# Mutating a nanobody against DbpA

The target is the DNA-binding protein DbpA (conserved dbpA homolog).

Target sequence: MQKLQNTEKILIILSHGCATLERLEEKTGIPREELLVYLTRLYNRGLIYRKWQKYGGKKFREYCLKNRDEILR

Starting nanobody, numbered sequentially along the chain: EVQLVESGGGLVQPGGSLTLSCAASGFTFPISLMAWYRQAPGKKRELVAFIQAGRKPLYMDSVKGRFTISRDNAKNSVYLQMNSLRAEDTAVYYCAAFEGDSLDPSWGQGTLVTVSS

All structures and effects below are predictions from a model, and none has been tested at the bench.

## Lys56Arg

Following Lys56Arg, the nanobody is predicted to bind about as strongly as before. In CDR2, Lys56 rests against target Leu72, whereas the arginine lies against target Asn67 and Glu70 and forms a salt bridge with the latter. Elsewhere, binder Leu58 picks up target Leu65, and binder Arg45 loses a backbone hydrogen bond to target Gln2. The gains and losses may simply cancel, and the starting design remains the parent sequence.

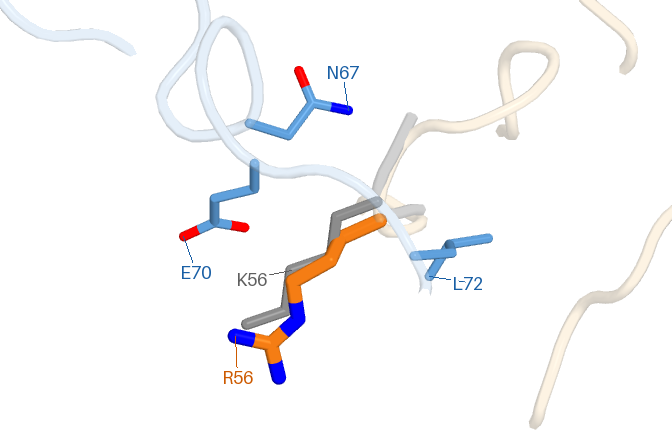
Lys56Arg, with the old side chain in gray, the new one in orange, and target Asn67, Glu70 and Leu72 in blue. Here and below, any dashes link polar atoms that lie close in one sampled model; a bond that most other predictions lack is treated as absent in the text.

## Leu58Phe

After Leu58Phe, the binder is expected to show a large gain in affinity over the parent sequence. The CDR2 leucine touches only target Leu47, while phenylalanine spans target Leu11, Leu47 and Leu65. A salt bridge also appears between binder Asp61 and target Arg45. The broader ring probably covers this hydrophobic patch more completely, keeping more of it away from water. The mutation is carried forward.

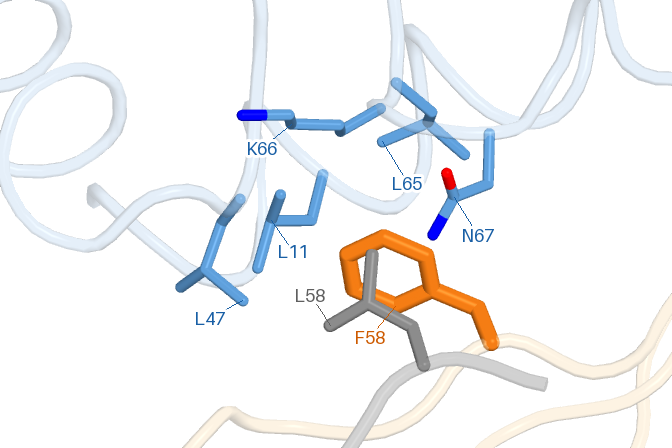
Leu58Phe beside target Leu11, Leu47 and Leu65.

## Arg55Tyr

Where Arg55Tyr is made, predicted affinity is essentially preserved. Arg55 in CDR2 sits against target Arg68, positive charge next to positive charge. Tyrosine removes that pairing and contacts target Arg68 and Glu70. Nearby, binder Lys56 switches its salt bridge from target Glu70 to Asp69, and binder Gly54 gains a backbone hydrogen bond to target Ile71. The rearrangement brings no clear benefit, so Arg55 stays.

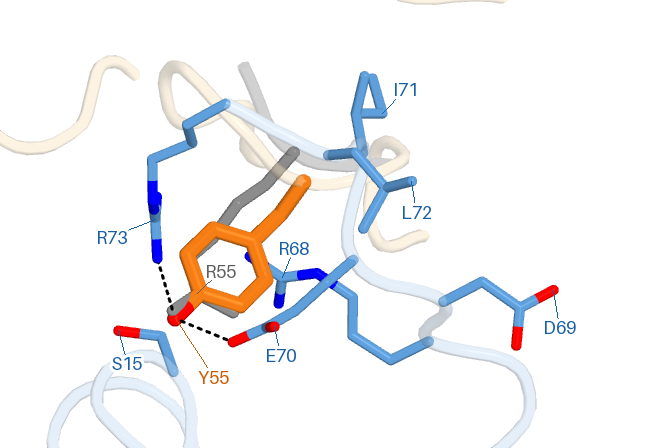
Arg55Tyr with target Ser15 and the stretch from Arg68 to Arg73.

## Phe58Trp

According to the prediction, Phe58Trp makes the binder worse at holding the target. Tryptophan keeps target Leu47 and Leu65, reaches Arg68 and hydrogen bonds to the backbone of Lys66, but it gives up Leu11. Among other shifts, binder Phe50 loses target Ile12, and binder Leu47 replaces Met60 against target Leu11. The larger ring may be too bulky to settle where phenylalanine does. The parent sequence keeps Phe58.

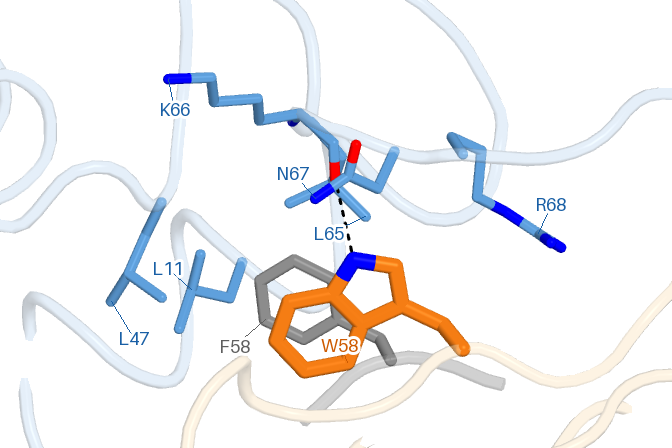
Phe58Trp with target Leu11, Leu47, Leu65, Lys66 and Arg68.

## Gln52Arg

Following Gln52Arg, the nanobody is predicted to bind far more weakly. Gln52 in CDR2 lies against target Ser15 and hydrogen bonds to its backbone and side chain, as well as to target Arg68. The variant cannot be placed reliably on the target, so its contacts are unknown. A longer, positively charged side chain could plausibly crowd Ser15 and repel Arg68. The mutation is dropped.

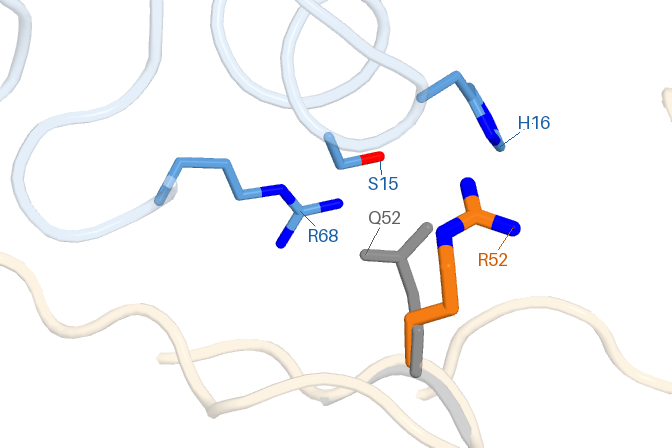
Gln52Arg laid onto the pose of the parent sequence, near target Ser15, His16 and Arg68.

## Leu33Met

After Leu33Met, the binder shows a computed loss in affinity relative to the parent sequence. Both side chains contact target Ile12 from CDR1, so the direct contact does not explain the result. The cause may be indirect: binder Phe50 loses target Ile12, binder Arg45 loses a backbone hydrogen bond to target Gln5, and binder Lys56 loses its salt bridge to target Glu70. Leu33 is retained.

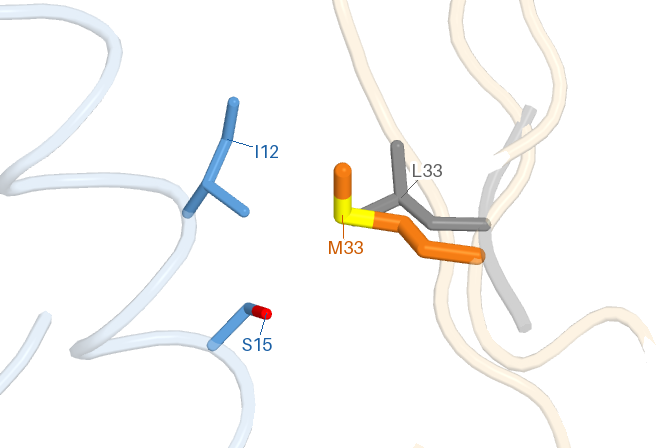
Leu33Met next to target Ile12 and Ser15.

## Gly54Met

With Gly54Met in place, modelled affinity holds about level. Neither residue makes a lasting contact with the target from this CDR2 position, so the added hydrophobic side chain probably has nothing to bury itself against. Binder Phe50 loses target Ile12 and binder Arg55 parts from target Arg68, with no evident net cost. The parent sequence is unchanged.

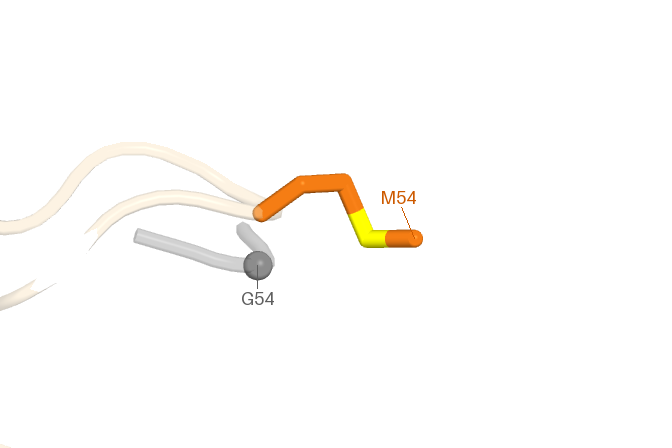
Gly54Met, with no target residue near enough to draw.

## Leu103Asp

According to the prediction, Leu103Asp makes the binder much worse at holding the target. Leu103 in CDR3 nestles against Lys9, Ile12 and Ile13 on a target helix, and the aspartate variant has no dependable binding mode. Although an acid might seem a good partner for Lys9, putting a charge against the isoleucines likely costs much more than such a pairing could return. Leu103 stays.

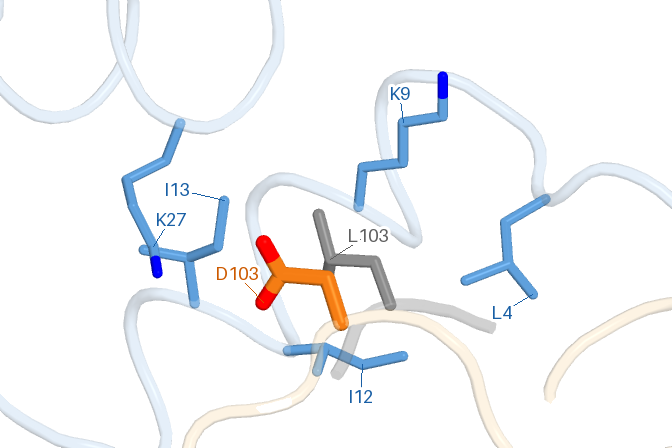
Leu103Asp among target Leu4, Lys9, Ile12, Ile13 and Lys27.

## Phe50Thr

Following Phe50Thr, the nanobody is expected to bind much more weakly. The CDR2 ring covers target Leu11, Ile12, Ser15 and Leu65, while threonine offers just a hydrogen bond to Ser15. Binder Gln52 also loses its packing against that serine and its bond to the serine's backbone. Binder Leu47 picks up target Leu11, but neither this nor the new hydrogen bond appears to replace the buried aromatic surface. Phe50 is kept.

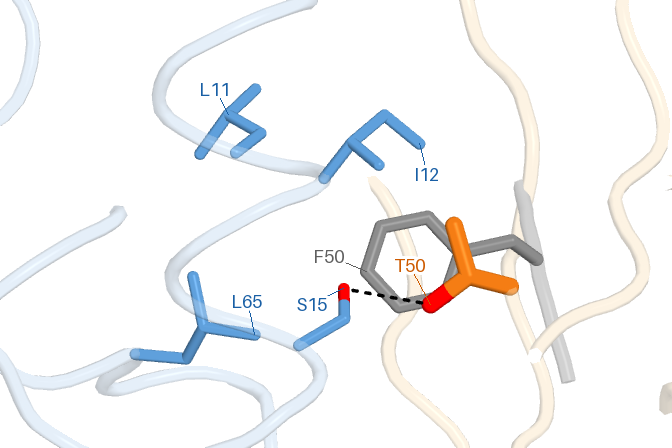
Phe50Thr facing target Leu11, Ile12, Ser15 and Leu65.

## Gly100Ala

After Gly100Ala, predicted affinity is roughly on par with the parent sequence. This CDR3 position only grazes target His16, with or without the extra methyl group. There seems to be room for alanine but little for it to grip, and the mutation is not carried forward.

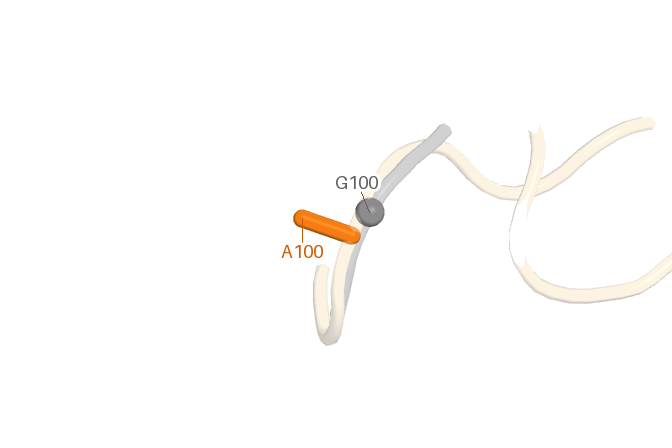
Gly100Ala, shown without target residues because none is close enough.

## Leu33Asp

Where Leu33Asp is made, computed affinity falls steeply. The leucine leans on target Ile12, and with aspartate the model finds no convincing arrangement of the complex. A carboxylate is probably a poor neighbor for that nonpolar side chain. Since methionine also fares worse, shape may matter here along with hydrophobicity. Leu33 remains.

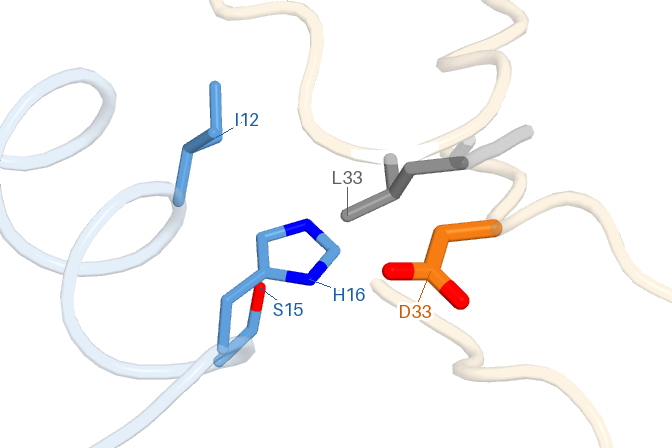
Leu33Asp near target Ile12, Ser15 and His16.

## Gln52Ser

According to the prediction, Gln52Ser makes the binder better at holding the target. Serine gives up the glutamine's hydrogen bonds to target Ser15 and Arg68 and makes no persistent contact of its own. Binder Leu33 also loses target Ile12, and binder Arg55 leaves the like-charged target Arg68.

The contacts do not readily explain the gain, particularly as the arginines also separate in Gly54Met without benefit. One reading that fits both Gln52Arg and Gln52Ser is that space is tight, and a small residue lets the surrounding interface seat better. Ser52 joins Phe58 in the parent sequence.

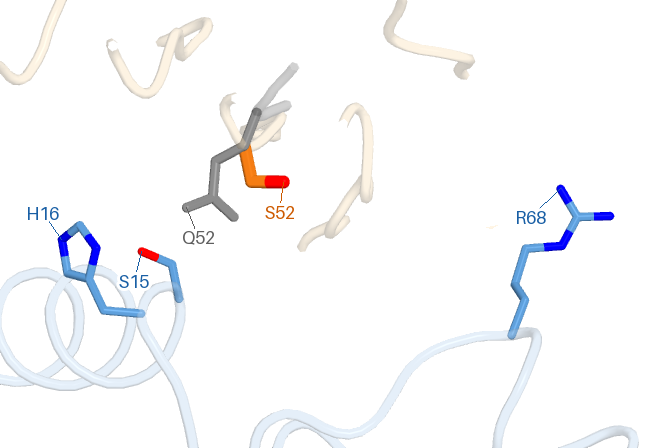
Gln52Ser alongside target Ser15, His16 and Arg68.

## Phe58Arg

Following Phe58Arg, the nanobody is predicted to bind far more weakly. The ring that covers target Leu11, Leu47 and Leu65 is gone, and the variant's position on the target becomes uncertain. Arginine is large, but its charged tip is costly to bury, which likely makes it unsuitable for a leucine patch. Phe58 stays.

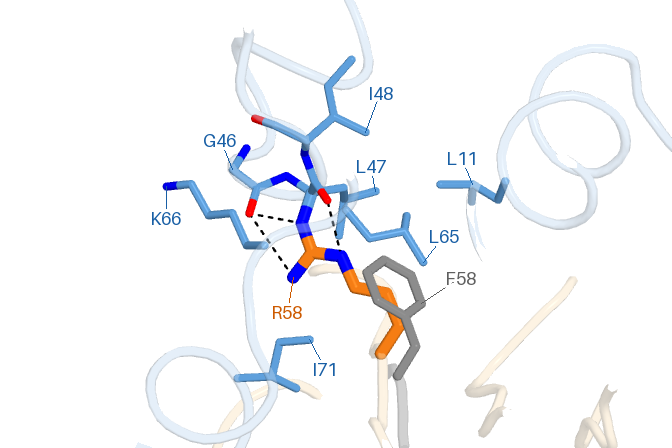
Phe58Arg with target Leu11, Leu47, Leu65 and their neighbors.

## Lys56Arg with Ser52 and Phe58

After Lys56Arg on this background, the binder is expected to roughly match the parent sequence in affinity. Lys56 now has no stable partner on the target. Arginine comes near the positive charge of target Arg68, while binder Met60 gains contact with target Leu47. The swap is neutral on both backgrounds, suggesting that the choice between these basic residues matters little. Lys56 is retained.

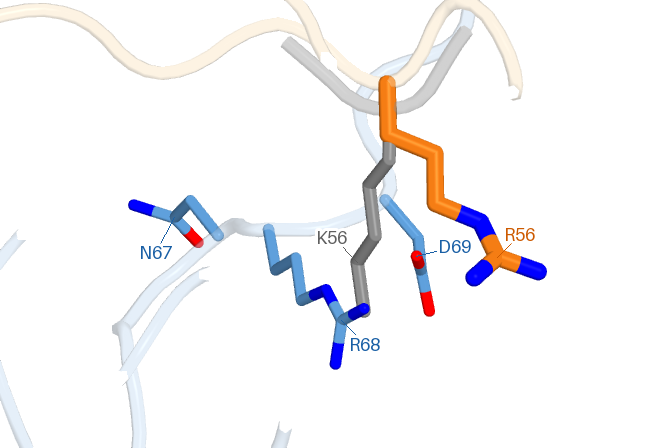
Lys56Arg near target Asn67, Arg68 and Asp69.

## Leu103Pro

Where Leu103Pro is made, modelled affinity drops sharply. The leucine's fit against target Lys9, Ile12 and Ile13 gives way to a complex too uncertain to interpret. Proline is nonpolar, but it has less reach and restricts the backbone, so it may both uncover the helix and distort CDR3. The variant is set aside.

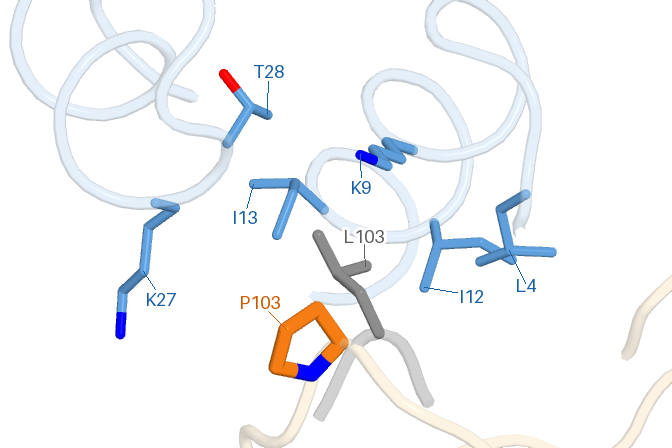
Leu103Pro with target Lys9, Ile12, Ile13 and surrounding residues.

## Leu103Gly

According to the prediction, Leu103Gly leaves the binder much worse at holding the target. Glycine loses the contacts with target Lys9, Ile12 and Ile13 and merely brushes Leu4. Aspartate, proline and glycine differ greatly in chemistry, so the simplest shared explanation is the loss of leucine's hydrophobic bulk. The parent sequence keeps Leu103.

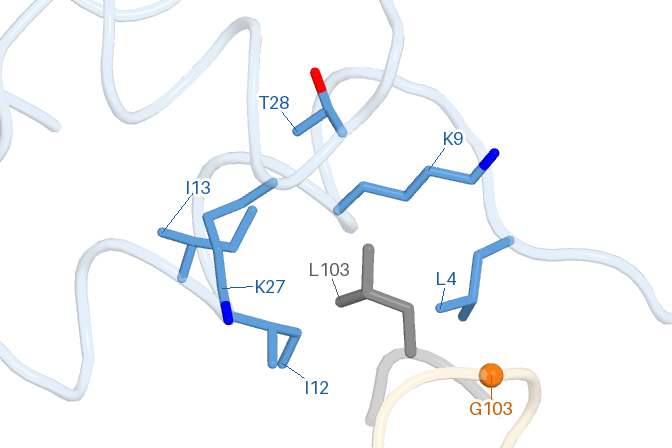
Leu103Gly with target Leu4, Lys9, Ile12 and Ile13.

## The resulting design

The best design overall is Gln52Ser+Leu58Phe. It is predicted to bind far better than the starting nanobody, with moderate confidence in the modelled interface.

Final sequence: EVQLVESGGGLVQPGGSLTLSCAASGFTFPISLMAWYRQAPGKKRELVAFISAGRKPFYMDSVKGRFTISRDNAKNSVYLQMNSLRAEDTAVYYCAAFEGDSLDPSWGQGTLVTVSS

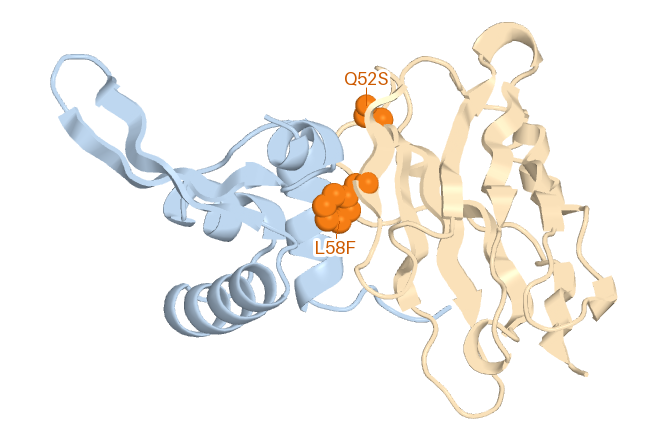
The whole final complex, with the target in pale blue, the binder in pale orange, and the Gln52Ser+Leu58Phe side chains as orange spheres.

## What DbpA wants from a binder

The predictions favor well-fitted hydrophobic side chains at binder positions 50, 58 and 103. Phe50 covers target Leu11, Ile12, Ser15 and Leu65. Phe58 spans target Leu11, Leu47 and Leu65, where it outperforms both leucine and tryptophan. Leu103 lies along target Lys9, Ile12 and Ile13. Alongside these, a small serine is favored at binder position 52 and leucine at 33, though the alternatives at 33 are tried only with Gln52 present.

In the final model, binder Tyr37, Phe98, Pro105 and Trp107 also gather around target Leu4, and salt bridges link binder Asp61 to target Arg45 and binder Asp101 to target Lys27. No variant tests how much these contribute.

The predictions argue against aspartate at binder positions 33 and 103, arginine at 52 and 58, and shrinking the side chain at 50 or 103. The mutations tried at 54, 55, 56 and 100 make little difference. Across these variants, covering the target's nonpolar surface with a side chain of suitable size appears to do more for predicted affinity than adding a hydrogen bond or a peripheral salt bridge.